User: The target is a YhbY family RNA-binding protein from Erysipelotrichia: MLSNKDRQELFALSNKLKIRYIIGKDNLSAKVFEMLDKALTANELIKVSINKHAEGEVEFFAKSISEKLGCFLIKIVGRTIVLYRQSPKRKVK

The starting binder is a nanobody: EVQLVESGGGLVQTGDSLRLSCAASGSIISIARPAWFRQAPGKQRELVARVINEGSTYYADFAKVRFTISRDTAKQTVYLQMSSLRPEDTAVYYCAVRIAFFEYWGQGTQVTVSS

Folding the sequences together gives this model.
Amino acid sequence: MLSNKDRQELFALSNKLKIRYIIGKDNLSAKVFEMLDKALTANELIKVSINKHAEGEVEFFAKSISEKLGCFLIKIVGRTIVLYRQSPKRKVK
Amino acid sequence: EVQLVESGGGLVQTGDSLRLSCAASGSIISIARPAWFRQAPGKQRELVARVINEGSTYYADFAKVRFTISRDTAKQTVYLQMSSLRPEDTAVYYCAVRIAFFEYWGQGTQVTVSS
């Protein structure tokens, strides 16, 4: 699936991302999962920050999201999670 | 930074075959969606073929029968095998790879098909 080399390249690319998604007081509600699912479908590689209003450790959010949405956890840096999922809806051209 | 270097272009005759190669830096080909584009003089660049998800591949109508895109992840190389070449295939051919929102381009290699 993803090799260590693939993960290293994806993490390096994530440093160029302009948009960061935030999880706060809503934690991992259905609405938050829907937002992240759409973000992964549109962008494939995303950053998600877990702010102080969220209840739980960043590792809990990382595991829960990756399992629920079927995406890869690329890296955790502080309270920011880098996630990846190839999208079948990406434009060919 | 991802770099792509095309090779294999040149002057050939109508009916010839030619294989273009695109060497990629790093270990990106397994996670990328590699493609070939072409641009004839005075025309807009057009997609020739792209590897999509899970071995699925798109070909433009003009390429479906005569061209084959492939890759070798061990060599980090993408290929375009062209057969039954025609003068209208004359163009600069570009290798491109897409990873997520990022797209990288090679410098292009000239293919000229004489009648």
């Amino acid at each position: 699936m993803l090799s260590n080399k693939d993960r290293q390249e994806l993490f390096a690319l994530s440093n160029k991302l302009k948009i960061r998604y935030i999880i706060g007081k809503d934690n991992l509600s259905a609405k938050v999962f829907e937002m992240l699912d759409k973000a992964l479908t549109a962008n494939e590689l995303i950053k998600v920050s877990i702010n102080k209003h969220a209840e739980g450790e960043v590792e809990f959010f990382a595991k829960s999201i990756s399992e629920k949405l079927g995406c890869f956890l690329i890296k955790i840096v502080g309270r920011t999670i880098v996630l990846y999922r190839q999208s079948p809806k990406r434009k060919v051209k | 930074e991802v770099q792509l270097v095309e090779s294999g272009g040149g002057l050939v005759q109508t009916g010839d075959s030619l294989r273009l190669s695109c060497a990629a830096s790093g270990s990106i080909i397994s996670i990328a969606r590699p493609a070939w584009f072409r641009q004839a003089p005075g025309k807009q660049r057009e997609l020739v073929a792209r590897v999509i998800n899970e071995g699925s591949t798109y070909y433009a109508d003009f390429a479906k029968v005569r061209f084959t895109i492939s890759r070798d992840t061990a060599k980090q190389t993408v290929y375009l095998q062209m057969s039954s070449l025609r003068p209208e295939d004359t163009a600069v051919y570009y290798c491109a790879v897409r990873i997520a929102f990022f797209e990288y381009w090679g410098q292009g290699t000239q293919v000229t098909v004489s009648s």

Where does it sit on the target?

Model: The structures and binding outcomes here are all computed predictions, with no experiment behind them. Numbering runs sequentially along each chain, not by an antibody scheme.

The site includes a target helix carrying charged Lys5, Asp6, Glu9 and Lys16 alongside hydrophobic Leu10 and Leu13, a patch around Glu44, and a basic tail from Arg90 to Lys93. The binder's CDR1 and CDR3 loops meet the helix and the patch, and all three CDRs reach the tail.

User: Might the Gly26→Leu + Arg33→Leu mutant be expected to bind the target more poorly?

Model: Yes, poorer binding is expected, and no reliable pose emerges. In CDR1, Gly26 only grazes target Glu9, whereas Arg33 forms a salt bridge with target Glu44 and hydrogen-bonds to the Ser87 backbone. Leucine can do neither, a plausible cause, though the two mutations are not separated.

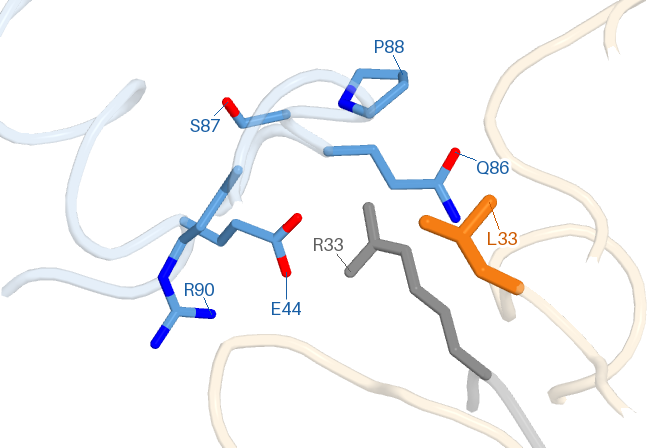
Arg33→Leu near target Glu44, Ser87 and Arg90, with the old side chain gray, the new one orange and target residues blue. These views use one predicted model apiece and draw its polar contacts as dashes; the text follows the consensus of the predictions, so the two can differ.

User: Does Ile28→Asn leave the binder's affinity intact?

Model: No, predicted affinity drops. Ile28 in CDR1 rests against target Glu9, and polar asparagine may replace that packing poorly. The mutant cannot be placed with confidence, so its contacts are unknown.

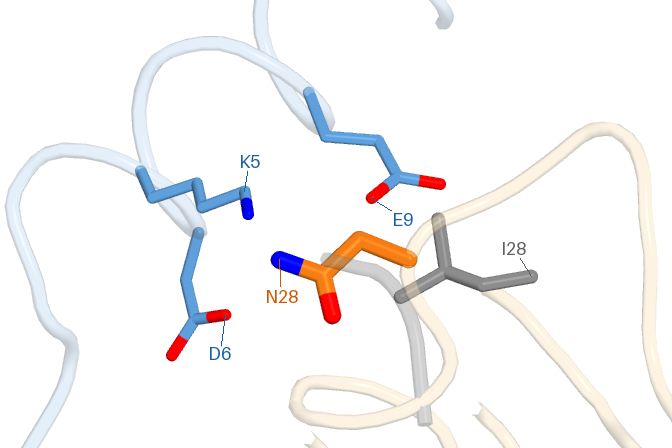
Ile28→Asn beside target Lys5, Asp6 and Glu9.

User: Is the Phe102→Tyr mutant worse at binding than the running best?

Model: No, it is predicted to be better, and it replaces the starting design as the running best. Phe102 in CDR3 lies against target Leu13, Lys16 and Leu17, and tyrosine keeps the first two. Its hydroxyl may suit a partly exposed edge, and binder Ile31 newly reaches target Tyr84, but the contacts offer no clear explanation.

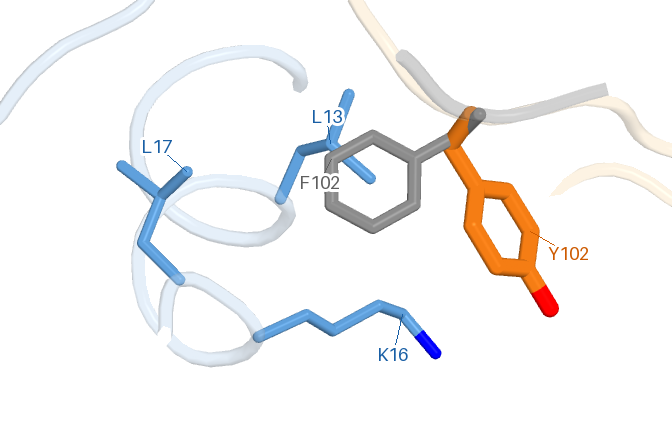
Phe102→Tyr with target Leu13, Lys16 and Leu17.

User: How would binding shift if the binder took on Ser30→Tyr + Phe101→Asn?

Model: It is predicted to strengthen, and both mutations carry forward. Binder position 30 trades a hydrogen bond to target Asp6 for ring packing against Met1, Leu2, Phe72 and Gln86, plus a backbone bond to Gln86. Binder position 101 trades largely hydrophobic contacts for hydrogen bonds to target Asn43 and Arg90. Either exchange could supply the gain.

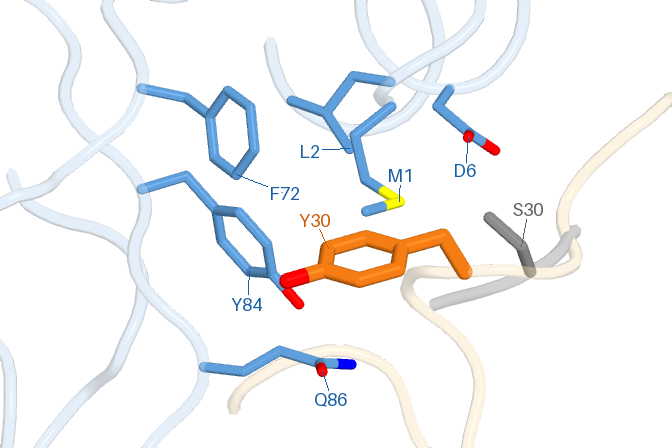
Ser30→Tyr among target Met1, Leu2, Asp6, Phe72 and Gln86.

User: Might Ser27→Tyr be expected to weaken binding?

Model: Yes, weaker binding is expected. Ser27 in CDR1 touches target Lys5, and tyrosine keeps that contact while adding Asp6. The contacts do not explain the decline, but they show that touching more of the target need not help.

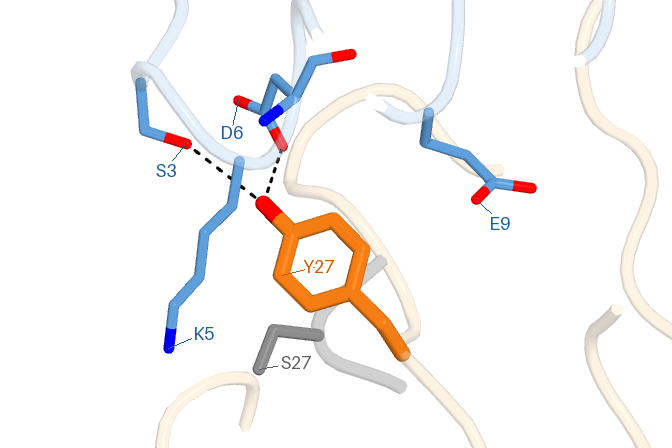
Ser27→Tyr near target Lys5 and Asp6, with the old binder laid onto the new pose.

User: Does affinity survive Arg33→Leu + Ile52→Glu + Asn101→Ile + Tyr102→Trp?

Model: No, predicted affinity falls steeply. Binder Leu33 cannot keep the salt bridge to target Glu44, Glu52 in CDR2 leaves target Val92, and Ile101 forfeits the hydrogen bonds to target Asn43 and Arg90. Trp102 adds contact with target Leu17 and Leu45, but extra hydrophobic packing apparently cannot cover the combined losses.

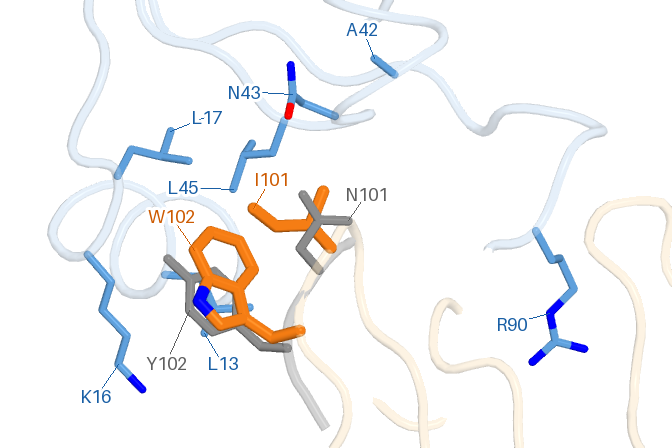
Tyr102→Trp and Asn101→Ile with target Leu13, Leu17, Asn43, Leu45 and Arg90.

User: With Tyr30, Asn101 and Tyr102 in the binder, is an Ile28→Asn mutant worse than the running best?

Model: Yes, it is predicted to be worse. Binder position 28 exchanges packing against target Glu9 for a backbone hydrogen bond to Asp6. Nearby, binder Tyr30 loses target Gln86 and binder Ile31 loses target Glu9, suggesting that the change unsettles CDR1.

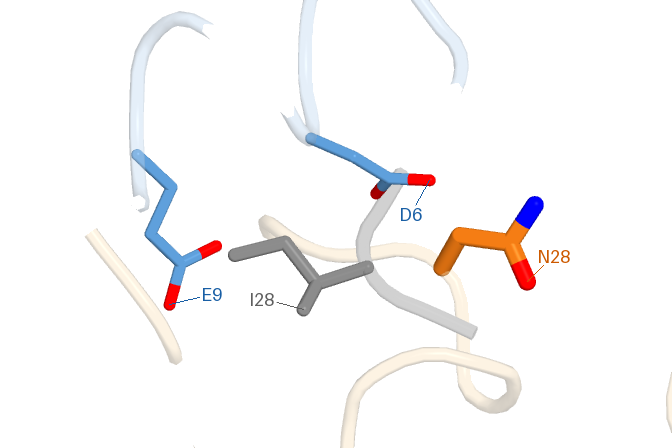
Ile28→Asn next to target Asp6 and Glu9.

User: How would binding shift with Ile28→Asn + Glu103→Asp?

Model: It is predicted to weaken greatly. Glu103 in CDR3 has no steady partner, while the shorter aspartate touches target Val92. However, the pose moves, Asn28 only brushes target Asp6, and binder Tyr30 loses target Met1, Leu2 and its bond to Gln86. New CDR1 hydrogen bonds to target Lys5 and Asp6 seem insufficient compensation.

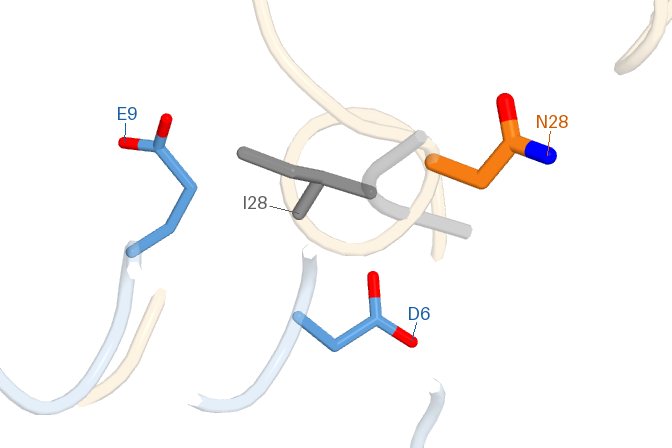
Ile28→Asn with target Asp6 and Glu9.

User: Might the Arg98→Ile + Ile99→Leu mutant bind more poorly?

Model: Yes, poorer binding is expected. Arg98 in CDR3 hydrogen-bonds to the target's Lys91 backbone, despite sitting near the like charge of Arg90. Isoleucine replaces that bond with packing along target Arg90, Lys91 and Val92, while Leu99 touches target Leu10 as well as Leu13. Binder Tyr30 again loses contacts, so gains at the tail may come at CDR1's expense.

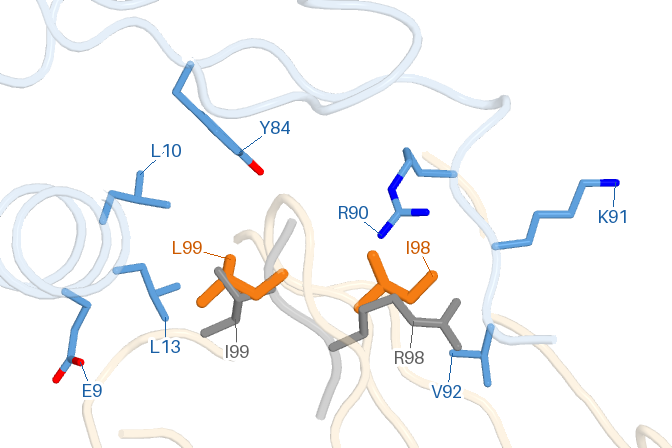
Arg98→Ile and Ile99→Leu with target Leu10, Leu13, Arg90, Lys91 and Val92.

User: Does Tyr30→Arg + Arg98→Lys + Tyr102→Leu + Tyr104→Phe leave affinity intact?

Model: No, modelled affinity drops. Binder Arg30 gains a salt bridge to target Asp6 but gives up the ring's packing, and Phe104 lacks the hydroxyl that bonds to target Glu9. Lys98 bonds to the target backbone at Lys93 instead of Lys91, while Leu102 keeps target Leu13 and Lys16. No single mutation can be blamed.

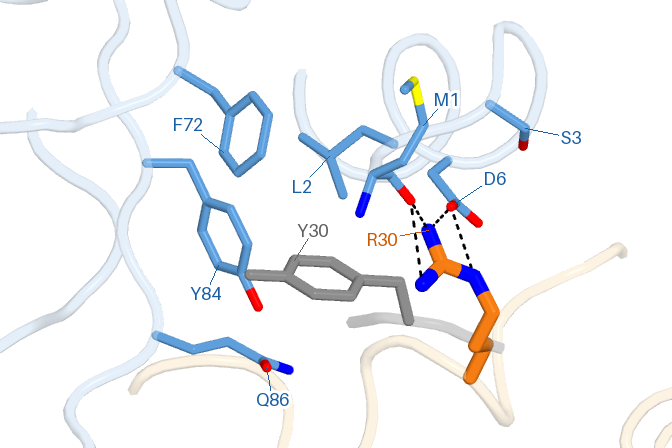
Tyr30→Arg among target Met1, Leu2, Asp6, Phe72 and Gln86.

User: Is the Ile28→Asn + Arg98→Ile mutant worse at binding than the running best?

Model: Yes, far worse by prediction, with no dependable pose. It removes both the isoleucine resting on target Glu9 and the arginine bonded to target Lys91. Disturbing the helix and tail contacts together may leave too little to hold this arrangement.

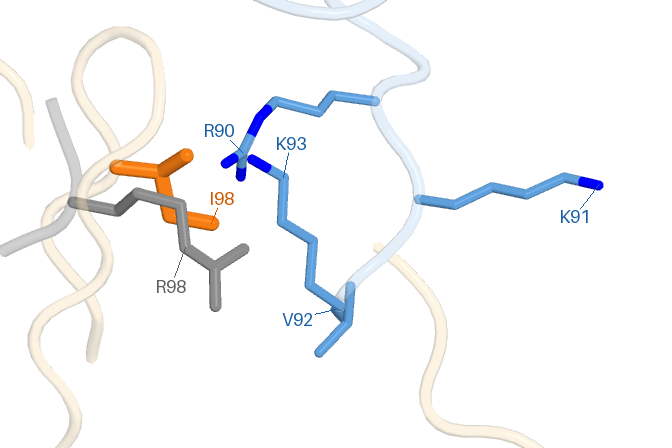
Arg98→Ile by target Arg90, Lys91, Val92 and Lys93.

User: How would binding shift with Arg98→Ile alone?

Model: It is expected to weaken sharply. Isoleucine lies along target Arg90, Lys91 and Val92, but the bond to the Lys91 backbone disappears, and binder Ile52 and Tyr58 both lose target Val92. In this setting, relieving charge repulsion seems not to repay the altered grip on the tail.

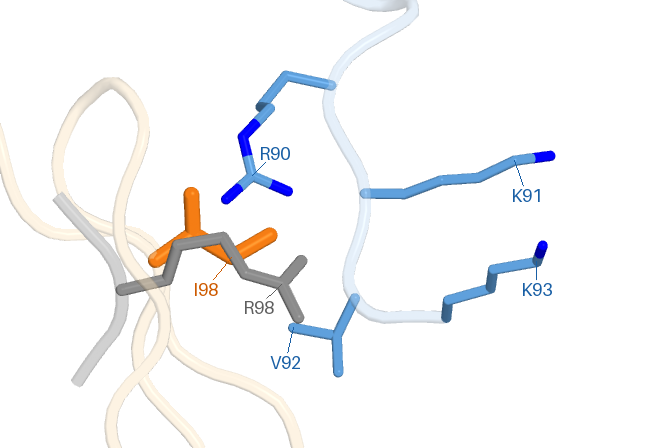
Arg98→Ile alongside target Arg90 through Lys93.

User: Might Ile28→Asn + Tyr30→Ser + Arg98→Ile + Glu103→Asp be expected to give poorer binding?

Model: No, better binding is expected, and this mutant becomes the running best. The pose shifts. Ile98 lines the target's tail, while Asp103 forms a salt bridge with target Arg90 and bonds to the Lys93 backbone. In CDR1, Asn28 hydrogen-bonds to target Asp6 and Glu9, and the restored Ser30 bonds to Asp6 too.

Three of these mutations also appear in losing mutants, so context matters. Perhaps removing bulky Tyr30 lets the binder settle where a less positive CDR3 complements the basic tail, but the gain belongs to the combination.

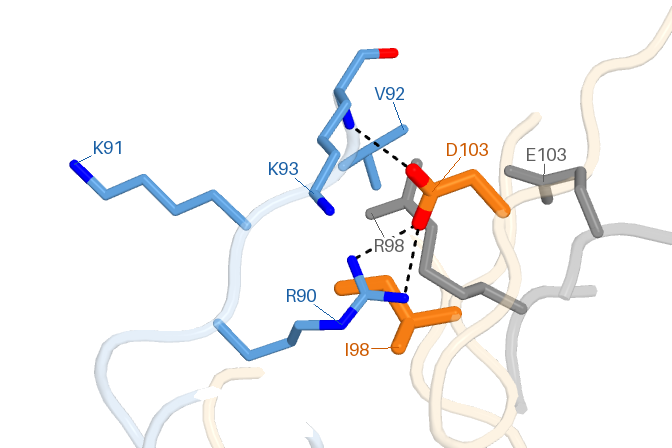
Arg98→Ile and Glu103→Asp with target Arg90 through Lys93.

User: Does Ile99→Arg leave affinity intact?

Model: No, predicted affinity drops a long way. Ile99 in CDR3 only skims target Leu13, whereas arginine makes salt bridges with target Asp6 and Glu9. Yet binder Ile31 loses Glu9, and binder Asn101 loses its bond to the target's Leu45 backbone. Arginine may be intruding on acidic residues that CDR1 already engages.

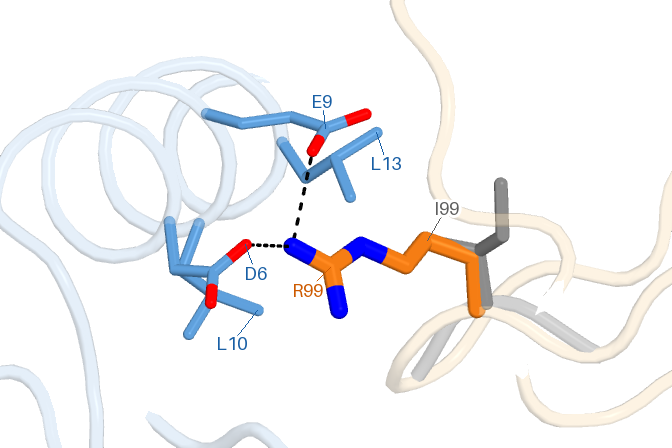
Ile99→Arg near target Asp6, Glu9, Leu10 and Leu13.

User: Is the Ile98→Arg + Tyr102→Phe mutant worse than the running best?

Model: Yes, it is predicted to bind far worse, although both are starting residues. Arg98 regains its bond to target Lys91 but puts positive charge back beside Arg90. Phe102 lies against target Leu13, Lys16 and Leu17 without Tyr102's backbone bond to target Arg90. Together they may loosen CDR3's hold on that arginine.

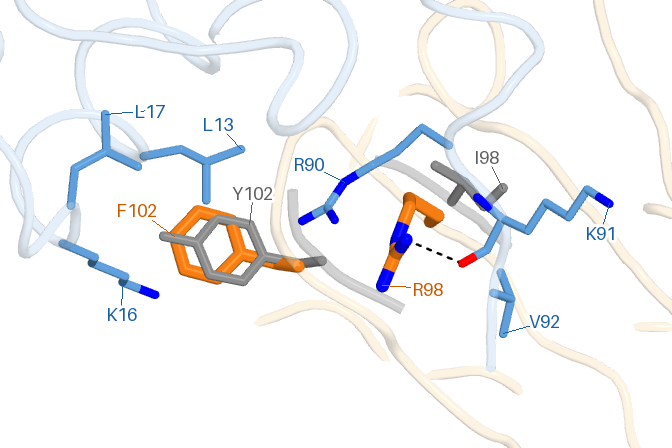
Ile98→Arg and Tyr102→Phe with target Leu13, Lys16, Leu17, Arg90 and Lys91.

User: How would binding shift if the binder took on Tyr102→Pro?

Model: It is predicted to weaken severely. Tyr102 touches target Leu13 and bonds through its backbone to Arg90, whereas proline meets only target Lys18. Proline restricts the backbone and has no amide hydrogen, which could reshape CDR3. The pose moves, and CDR1 loses hydrogen bonds to target Asp6 and Glu9.

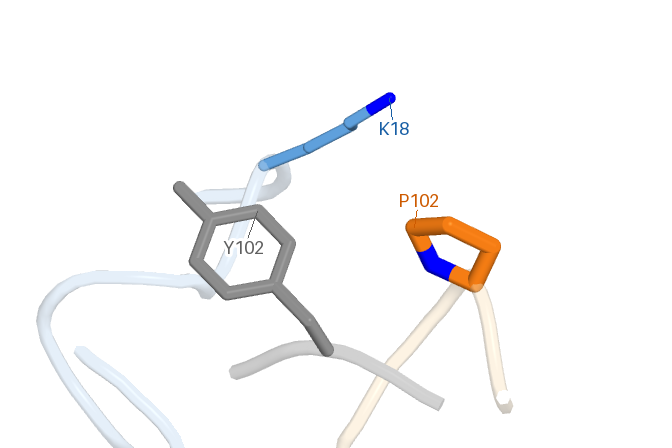
Tyr102→Pro near target Lys18, with the old binder laid onto the new pose.

User: Might the Ser27→Tyr + Ile99→Leu + Ala100→Lys + Asn101→Val mutant bind more poorly?

Model: Yes, much poorer binding is expected, and its placement is uncertain. In the running best, Ala100 fits against target Leu45 and Tyr84, Asn101 bonds to the target's Leu45 backbone, and Ser27 bonds to target Glu9. Lysine may be too large and positive beside target Arg90, and valine's side chain cannot hydrogen-bond, but their individual effects are unresolved.

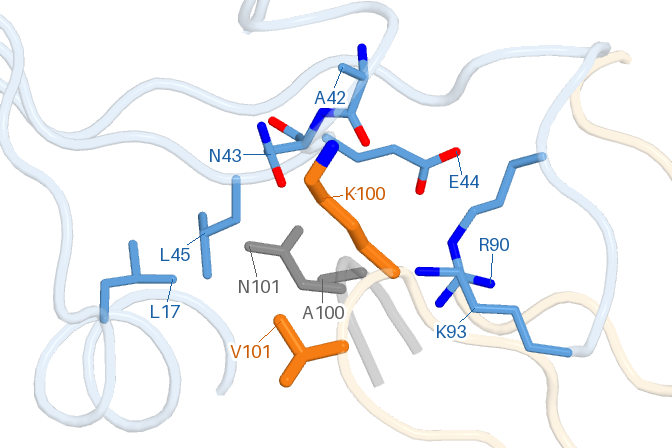
Ala100→Lys and Asn101→Val near target Asn43, Leu45 and Arg90, with the mutant laid onto the earlier design's pose.

User: Does Arg33→Gln preserve affinity?

Model: No, computed affinity falls sharply. Glutamine still hydrogen-bonds to target Glu44, but the salt bridge is gone, along with the contacts to target Gln86 and Ser87. This single mutation suggests that arginine's charge and reach outweigh any repulsion from target Arg90.

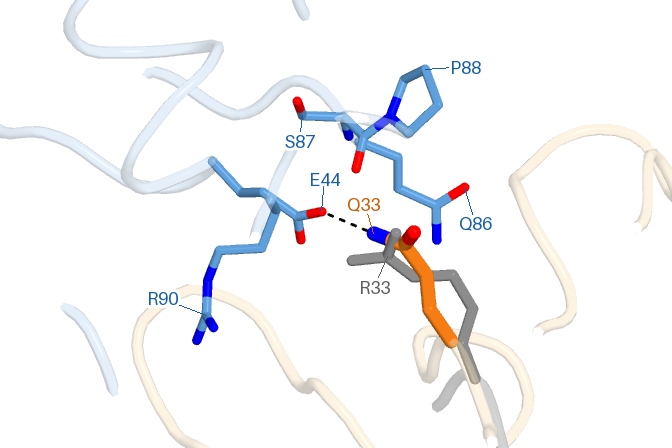
Arg33→Gln with target Glu44, Gln86, Ser87 and Arg90.

User: Is the Ile31→Gln mutant worse at binding than the running best?

Model: Yes, it is predicted to be far worse. Ile31 in CDR1 nestles against target Asp6, Glu9 and Leu10. Glutamine gains hydrogen bonds to target Asp6 and Gln86 but leaves Glu9 and Leu10. A polar group must shed water to make such bonds, so they may be worth less than the hydrophobic packing they replace.

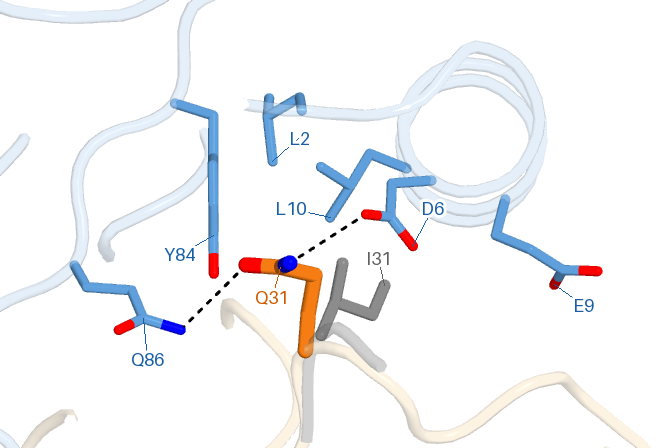
Ile31→Gln among target Leu2, Asp6, Glu9, Leu10 and Gln86.

User: Which design comes out best overall?

Model: The one carrying Ile28→Asn + Arg98→Ile + Phe101→Asn + Phe102→Tyr + Glu103→Asp, with position 30 back at serine: EVQLVESGGGLVQTGDSLRLSCAASGSNISIARPAWFRQAPGKQRELVARVINEGSTYYADFAKVRFTISRDTAKQTVYLQMSSLRPEDTAVYYCAVIIANYDYWGQGTQVTVSS

It is predicted to bind far better than the starting design, though confidence in its modelled interface is only moderate.

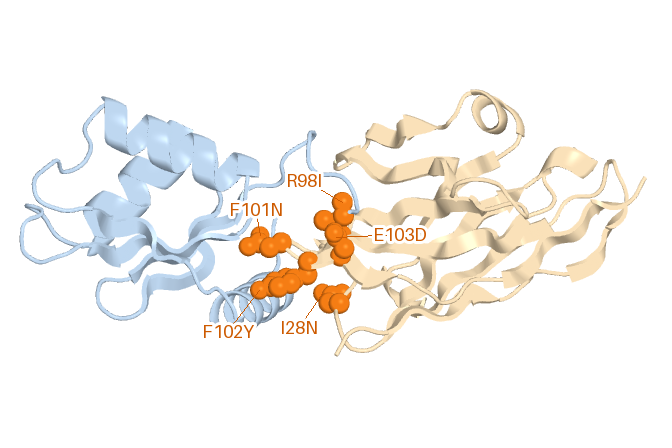
The whole final complex, with the target pale blue, the binder pale orange and side chains that differ from the start as orange spheres.

User: What does this target want from a binder?

Model: Along the target's helix, the predictions favor compact polar side chains at binder positions 27, 28 and 30, hydrogen-bonding to target Asp6 and Glu9, with hydrophobic Ile31 against target Leu10. They also favor a long, positive Arg33 paired with target Glu44.

At the basic tail, they favor nonpolar Ile98 and acidic Asp103 in the binder, with the backbone of positions 100 to 102 bonding to target Arg90. That stretch carries small Ala100 against target Leu45 and Tyr84, polar Asn101 beside target Asn43, and aromatic Tyr102 on target Leu13. Binder Asn28, Ile98 and Asp103 win only when introduced together with Ser30, so they are best treated as a set.

In that setting, the predictions disfavor arginine at binder position 99, restoring Arg98 together with Phe102, proline at 102, and glutamine at 31 or 33. They also warn against adding a salt bridge or hydrogen bond at the cost of packing and backbone bonds already in place.